The target was an endonuclease domain-containing protein from Propionibacterium: MCMTLPGVESALESRYVRNVVRDHALPEGERQVWLGRTRVDCLIPEYGLIIELDGRAHHEHRRFRDMGRDNANLVDRGLVTLRYGWHDVATRPCSVARQLASILHRRGWDGRPRPCKRCREPGPQLH

The starting design was a minibinder of 87 residues: MSERDKEIGQAFAEFAEDILEEELREASGKSVKDVSRAERHAGLKAIFQALLADGKSGWGSLTPEERREVIMLEENLDEVINDYLDQ

In silico complex, binder last:
């Protein structure tokens, strides 16, 4: 509460879409999706993923409510939730993209992430 | 600052400016393009400080690398902002 900046949630979503998804050619999914009585920040339905973007830097407080929601979405809908804070998205978008691409591949995505201009980590296509 | 630290700083400044852009729009219908460099600097600095305070509030949950990044940004705050604005 005392650490909430106006517009941080909007900026975080914008940076996720630009710097994680579009810069790395990942599937964009659908934003601000209602699942029953709750709304999730992003749904990638083809691969069964929810992305939640947290205006806090890190998930140092595992809220019981968040755990219950994530578990219910998994059990009732088969949707796995990935949670990223502003520090993840703002300071290491390439790492987030690599993690997300790996998860997408495990779930049947057959695309290839594109390196962005910030990428230092090789995506080893060593052939 | 290493090249990786400068890239982290650049990304952090870009995020802070997205927030500043939203704040200016909501407060007065302005864009960062409509304010002076001194005003952009002051706005970015306030936002940096708030974001770093938020990062530090969860200190125990941070990895050693994340802790180093928070400290590096805090120690180099003015340089990061100036480098960003000089582009």
């Amino acid at each position: 509460m005392c650490m909430t900046l106006p517009g941080v949630e909007s900026a975080l979503e914008s940076r996720y879409v630009r710097n994680v998804v579009r810069d790395h050619a990942l599937p964009e999914g659908e934003r601000q999706v209602w699942l029953g009585r709750t709304r999730v920040d992003c749904l990638i339905p083809e691969y069964g993923l929810i992305i939640e973007l947290d205006g806090r830097a890190h998930h140092e407080h595992r809220r019981f409510r968040d755990m219950g929601r994530d578990n219910a979405n998994l059990v009732d809908r088969g949707l796995v939730t990935l949670r990223y804070g502003w520090h993840d998205v703002a300071t290491r978008p390439c790492s987030v993209a690599r993690q997300l691409a790996s998860i997408l591949h495990r779930r049947g995505w057959d695309g290839r992430p594109r390196p962005c201009k910030r990428c230092r980590e090789p995506g080893p296509q060593l052939h | 600052m290493s090249e990786r630290d400068k890239e982290i700083g650049q990304a952090f400044a870009e995020f802070a400016e997205d927030i500043l852009e939203e704040e200016l729009r909501e407060a007065s219908g302005k864009s960062v393009k409509d304010v002076s460099r001194a005003e952009r600097h002051a706005g970015l600095k306030a936002i940096f400080q708030a974001l770093l305070a938020d990062g530090k509030s969860g200190w125990g949950s941070l990895t050693p690398e994340e802790r180093r990044e928070v400290i590096m940004l805090e120690e180099n705050l003015d340089e990061v902002i100036n480098d960003y604005l000089d582009q």

The site on the target combined a largely nonpolar surface, including Leu5, Val8, Ala11, Leu12, Trp86 and Ala90, with polar and basic residues such as Arg15, Arg18, His87 and Arg92. The binder met it with three helices. Each mutation was made in the template, meaning the best binder design up to that point, and was judged against it. All structures and changes in binding described here were computational predictions, not experimental observations.

## Trial 1: p.Glu65Gln

Glu65, in helix 3 of the binder, only grazed target Arg92. Replacing it with glutamine reduced predicted binding. The variant could not be placed reliably on the target, but the loss of a negative charge near the arginine may have mattered.

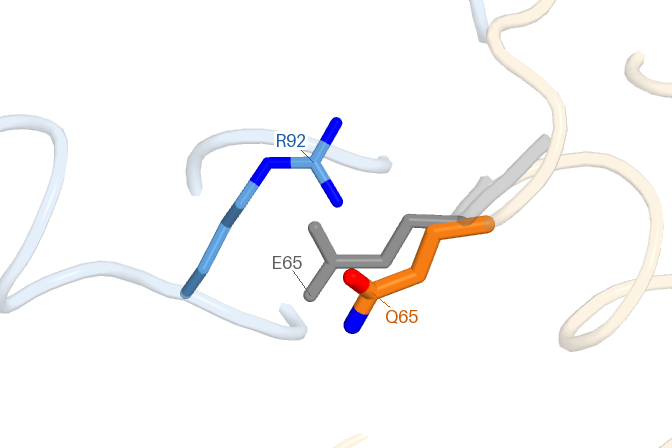
The p.Glu65Gln mutation and target Arg92, with the old side chain in gray, the new one in orange and the target in blue. The close-ups each come from a single predicted structure, whose polar contacts are dashed; the text goes by what most predictions agree on, which may be fewer bonds.

## Trial 2: p.Asp54His

Histidine replaced Asp54 in helix 2, which lay against target Arg56 and formed hydrogen bonds to target Trp86 and the backbone of Ala57. The variant was a poorer predicted binder, with an uncertain position on the target. A bulky ring probably could not reproduce the hydrogen bonding of the short carboxylate.

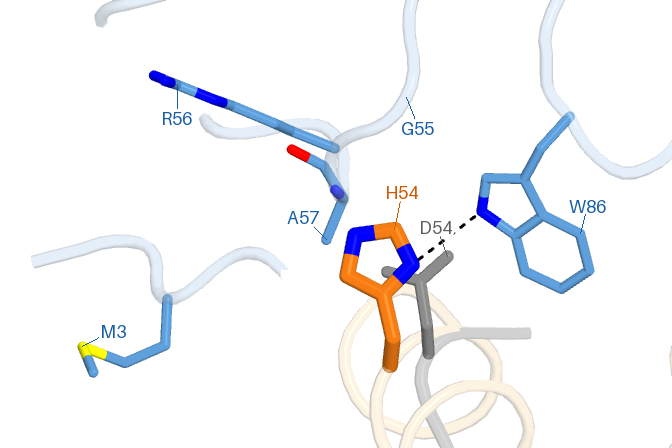
The p.Asp54His mutation with target Arg56, Ala57 and Trp86.

## Trial 3: p.Glu69Thr

In helix 3, Glu69 rested against target His87 and formed a salt bridge with target Arg92. With threonine there, the design was less likely to bind, by the model. No dependable complex emerged; the shorter, neutral side chain presumably gave up both reach and charge attraction.

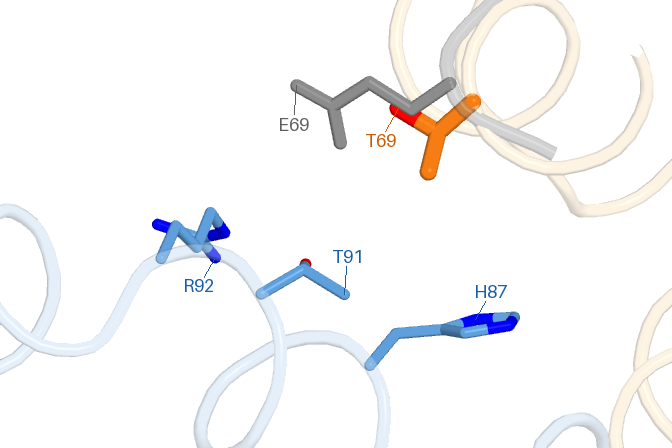
The p.Glu69Thr mutation with target His87, Thr91 and Arg92.

## Trial 4: p.Leu51Val

Leu51 of helix 2, in contact with target Leu5 and Trp86, was shortened to valine. The design was predicted to bind more weakly, and its binding geometry was unresolved. Valine branches at the beta carbon, next to the backbone, and may have suited the helix less well while falling short of the tryptophan.

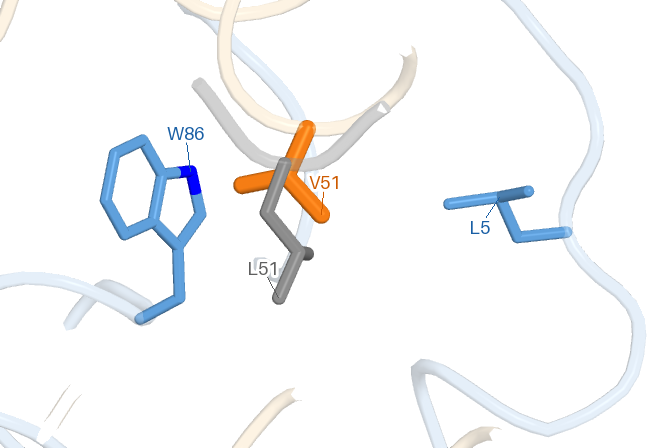
The p.Leu51Val mutation with target Leu5 and Trp86.

## Trial 5: p.Leu51Arg

The same leucine, lying against target Leu5 and Trp86, was next exchanged for arginine. Predicted binding was reduced. The model offered no trustworthy arrangement, but placing a charge among nonpolar side chains was a plausible cost.

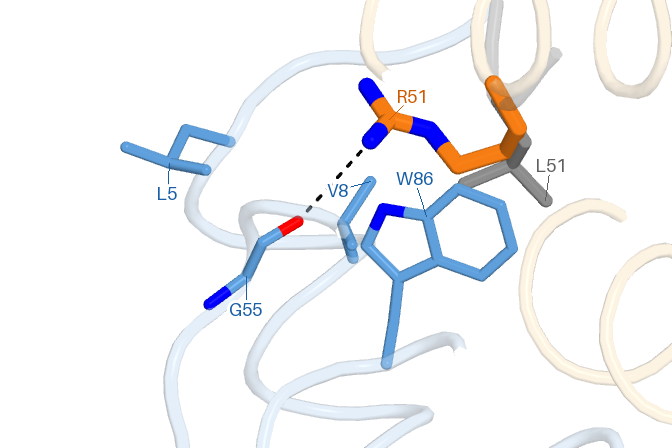
The p.Leu51Arg mutation with target Leu5, Val8, Gly55 and Trp86.

## Trial 6: p.Ala53Trp

Ala53 in helix 2 had no consistent contact with the target. Substituting tryptophan gave a poorer predicted binder that could not be positioned with confidence. The contacts did not explain this result, and the starting design remained the template.

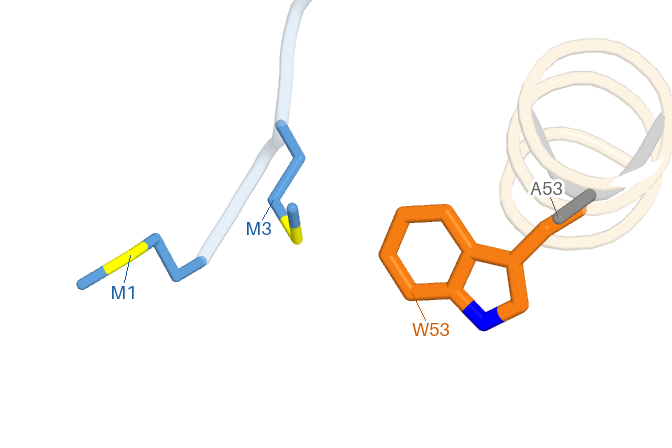
The p.Ala53Trp mutation with target Met1 and Met3.

## Trial 7: p.Glu23Gln

Glutamine replaced Glu23 of helix 1, which brushed target Leu5 and Pro6. Predicted binding improved, and the variant became the template. Gln23 formed a hydrogen bond to the backbone of target Pro6, while binder Ile19 gained contact with target Gly7. An amide can donate a hydrogen bond to a backbone carbonyl, whereas a carboxylate cannot, which probably explained the gain.

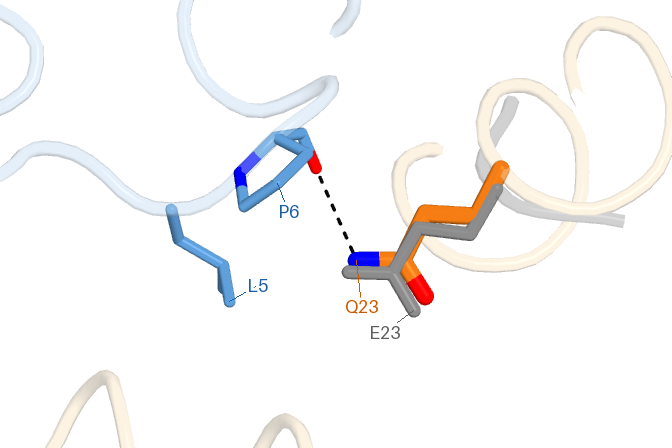
The p.Glu23Gln mutation with target Leu5 and Pro6.

## Trial 8: p.Phe15Met

Phe15 in helix 1 sat among target Val8, Ala11, Leu12, Arg15, Trp86 and Ala90. The methionine variant was predicted to bind more weakly. Met15 no longer reached Val8 or Trp86, although binder Glu14 gained a backbone hydrogen bond to target Arg15. The broad aromatic ring apparently filled this space better than a slender, flexible chain.

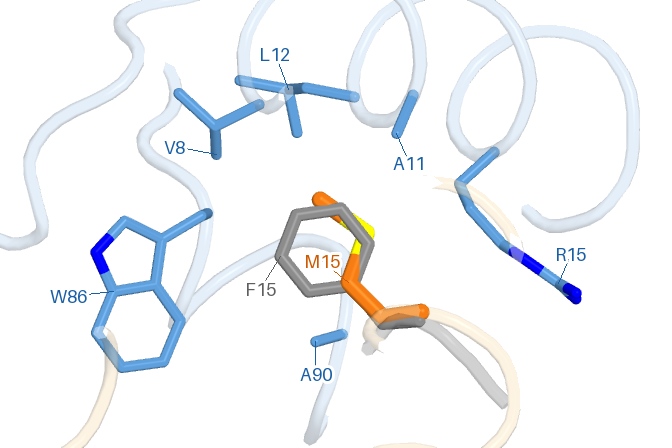
The p.Phe15Met mutation with target Val8, Ala11, Leu12, Arg15, Trp86 and Ala90.

## Trial 9: p.Glu22Val

Glu22 of helix 1, lying against target Gly7 and Ser10, was changed to valine. By the model, this design was more likely to bind, and it was carried forward as the template. Val22 touched the same residues, so new contacts did not account for the gain. A compact nonpolar group may have been easier to shield from water there than a carboxylate.

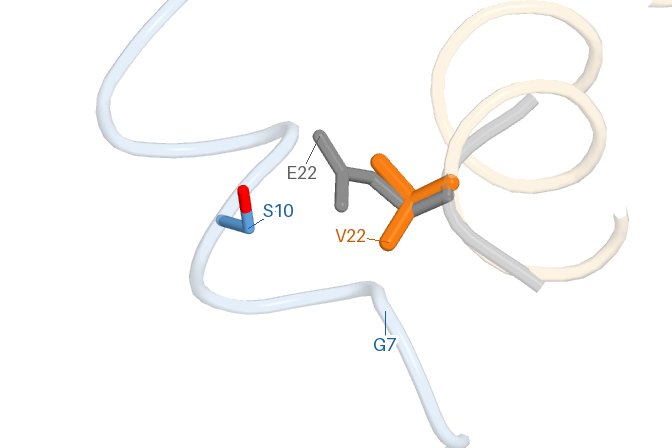
The p.Glu22Val mutation with target Gly7 and Ser10.

## Trial 10: p.Ile19Ala

In helix 1, Ile19 covered target Leu5, Gly7 and Val8. Trimming it to alanine reduced predicted binding. Ala19 retained only Val8, which binder Leu51 now also touched. The loss of nonpolar packing was the likely cause.

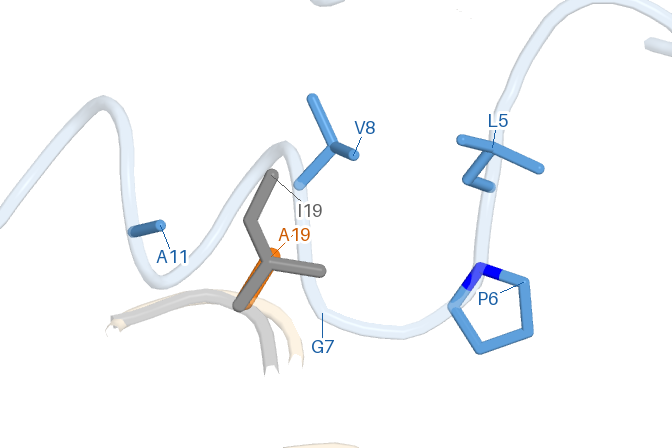
The p.Ile19Ala mutation with target Leu5, Gly7 and Val8.

## Trial 11: p.Glu14Lys

Lysine replaced Glu14 of helix 1, which formed salt bridges with target Arg15 and Arg118. The result was a poorer predicted binder. Lys14 lay against target Arg15, with its charge close to both Arg15 and Arg18, suggesting that attraction had given way to repulsion.

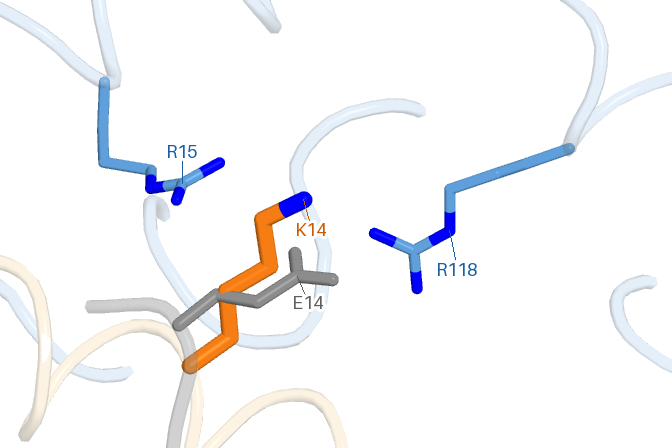
The p.Glu14Lys mutation with target Arg15 and Arg118.

## Trial 12: p.Leu51Ile

Binder Leu51, still against target Leu5 and Trp86, was replaced by its isomer isoleucine. Predicted binding was greatly reduced, and no reliable complex was obtained. Because size and hydrophobicity were conserved, shape was the probable cause: isoleucine shares the beta branch of valine. Why the penalty was so large remained unclear.

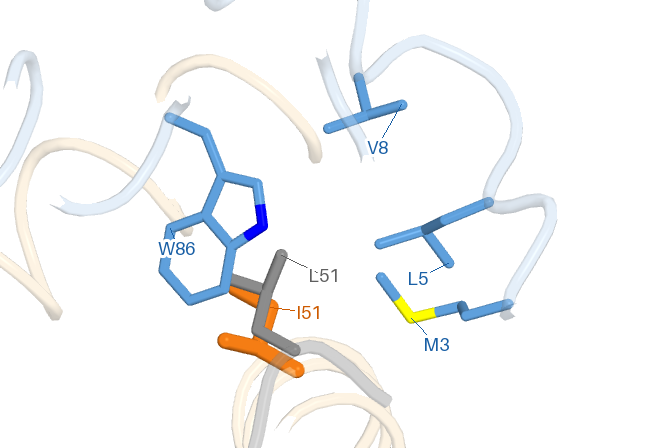
The p.Leu51Ile mutation with target Met3, Leu5, Val8 and Trp86.

## Trial 13: p.Ser57Ala

Ser57 in helix 2, which made no persistent target contact, became alanine. Predicted binding was essentially unchanged, and the template was kept. Ala57 only skimmed target His58, consistent with a peripheral position where either small residue would serve.

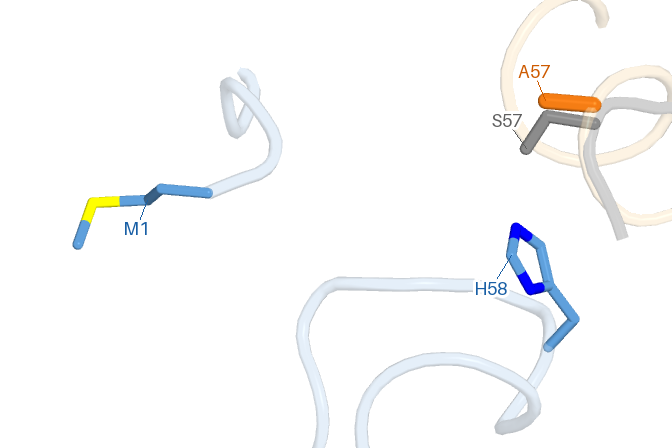
The p.Ser57Ala mutation with target Met1 and His58.

## Trial 14: p.Glu14Tyr

Tyrosine took the place of binder Glu14, the salt-bridge partner of target Arg15 and Arg118. The model rated this design less likely to bind. Tyr14 scarcely reached Arg15, and binder Leu62 lost contact with target His58. The ring seemingly supplied too little packing to offset the lost salt bridges.

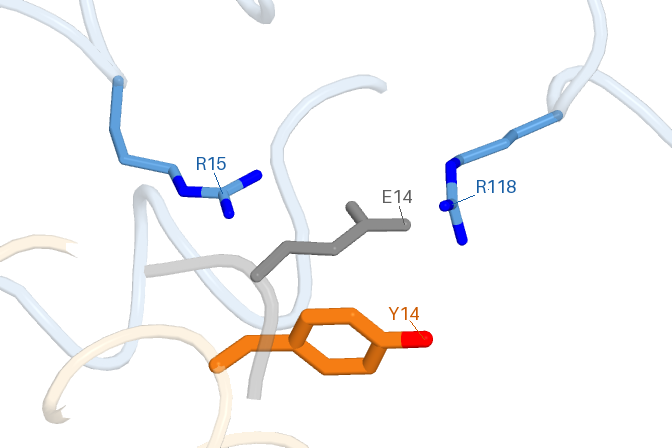
The p.Glu14Tyr mutation with target Arg15 and Arg118.

## Trial 15: p.Glu7His

Glu7 of helix 1 formed a salt bridge with target Arg120. Its histidine variant was predicted to bind about as tightly as the template and was not retained. His7 made only glancing contact with target Glu121 and Pro122, and binder Glu66 ceased to rest on target His87. This outlying salt bridge appeared to contribute little.

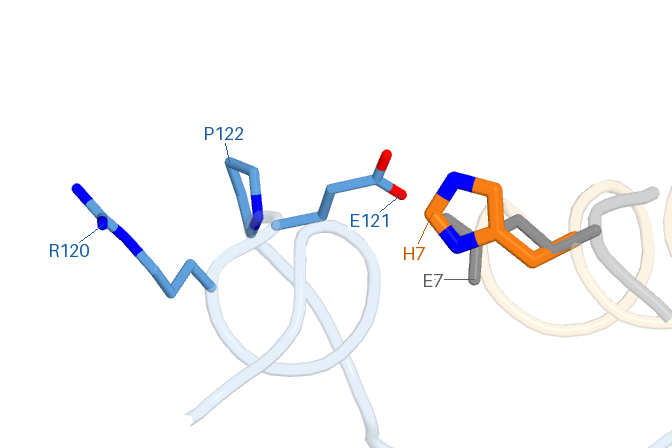
The p.Glu7His mutation with target Arg120, Glu121 and Pro122.

## Trial 16: p.Gly55Met

Methionine replaced Gly55 in helix 2, which lightly touched target Ala57 and Trp86. The variant was a far better predicted binder and became the template. Met55 packed against target Trp86 and His87. Binder Ala11 and Phe12 both gained contact with target Thr91, and Phe12 also with target His87. Meanwhile, binder Leu51 lost contact with target Leu5, and binder Glu69 lost its salt bridge to target Arg92. Methionine probably filled space that glycine had left empty, and may also have steadied the helix, outweighing those losses.

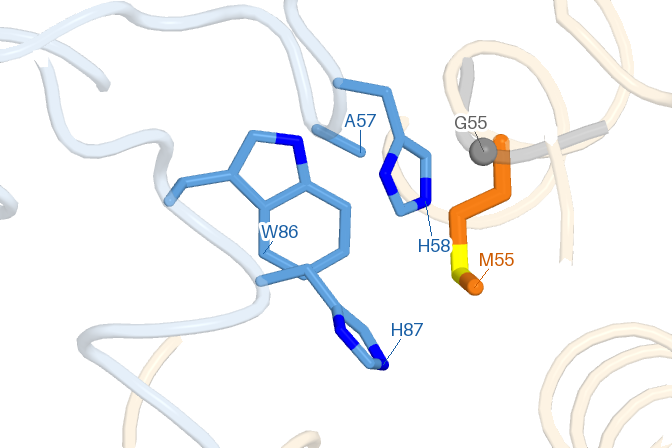
The p.Gly55Met mutation with target Ala57, His58, Trp86 and His87.

## Trial 17: p.Glu14Trp

Binder Glu14, now paired only with target Arg15, was changed to tryptophan. Predicted binding stayed about the same, so glutamate was kept. Trp14 lay against target Arg15 and Asn19 and made a backbone hydrogen bond to Arg15. These contacts may have compensated for the charge as tyrosine's had not, although the two rings were tested in different templates.

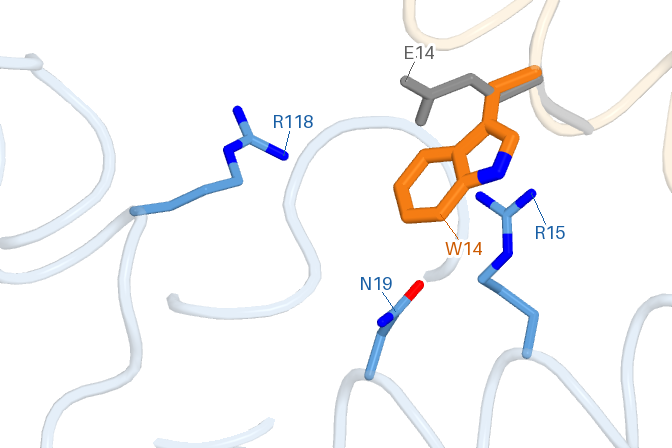
The p.Glu14Trp mutation with target Arg15, Asn19 and Arg118.

## Trial 18: p.Leu51Met

Methionine was substituted for binder Leu51, whose remaining partner was target Trp86. The variant was a comparable predicted binder and was not adopted. Met51 preserved that contact, while binder Ile47 gained target Leu5 and binder Ile19 lost target Gly7. Like leucine, methionine is nonpolar and lacks a beta branch, which may explain why it was tolerated here when valine, isoleucine and arginine had not been in earlier templates.

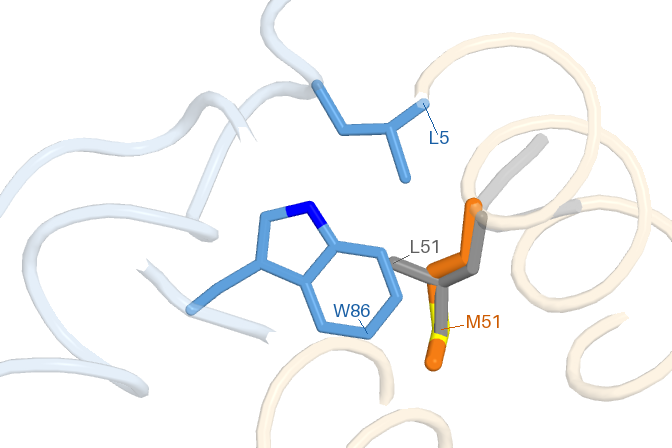
The p.Leu51Met mutation with target Leu5 and Trp86.

## Trial 19: p.Ile19Val

Binder Ile19, now touching target Leu5, Gly7, Val8 and Ala11, was shortened to valine. Predicted binding showed no clear change, and the template stood. Val19 kept all of these partners except Ala11, and binder Ile47 gained contact with target Leu5. Unlike alanine, valine was apparently large enough to cover this patch.

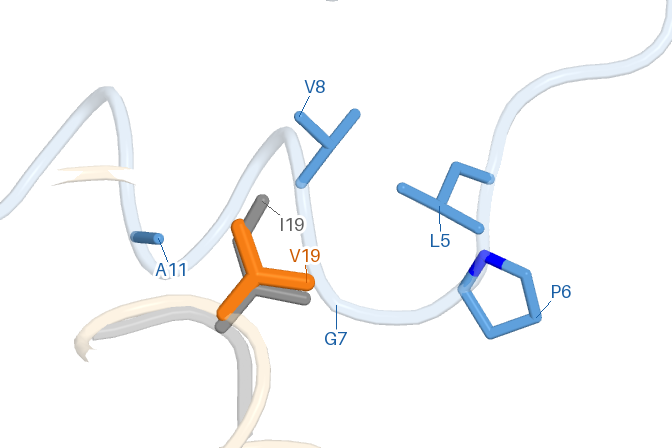
The p.Ile19Val mutation with target Leu5, Gly7, Val8 and Ala11.

## The resulting design and its interface

The best design overall carried p.Glu22Val/p.Glu23Gln/p.Gly55Met and was a far better predicted binder than the starting design: MSERDKEIGQAFAEFAEDILEVQLREASGKSVKDVSRAERHAGLKAIFQALLADMKSGWGSLTPEERREVIMLEENLDEVINDYLDQ

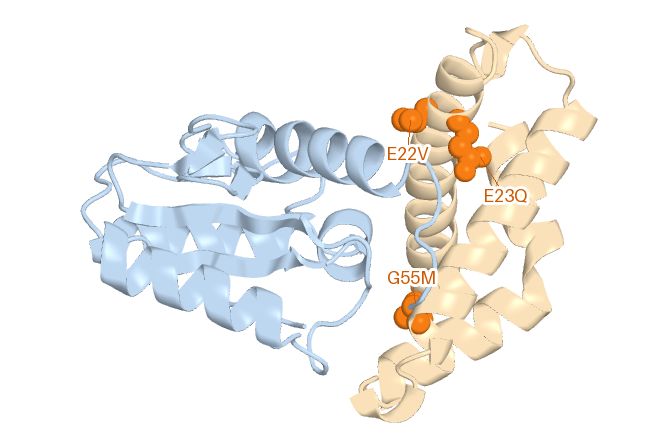
The final complex, with the target in pale blue, the binder in pale orange and the side chains of p.Glu22Val/p.Glu23Gln/p.Gly55Met as orange spheres.

The predictions favored close nonpolar packing around target Trp86. On the binder, this meant an aromatic ring at position 15, methionine at 55 reaching target Trp86 and His87, and leucine or methionine at 51. Along target Leu5 to Ser10, they favored isoleucine or valine at binder position 19, valine at 22, and glutamine at 23 as a hydrogen-bond donor to the backbone.

Around this core, the model preferred binder Asp54 with its hydrogen bonds, and acidic residues facing the target's arginines. These included Glu14, for which tryptophan was a tolerated alternative, and Glu65 and Glu69, which were tested only in the starting design. Binder Phe12 and Asp18 also lay in the interface but were never varied. The predictions argued against beta-branched residues or arginine at 51, lysine or tyrosine at 14, tryptophan at 53, and thinning the core with methionine at 15 or alanine at 19.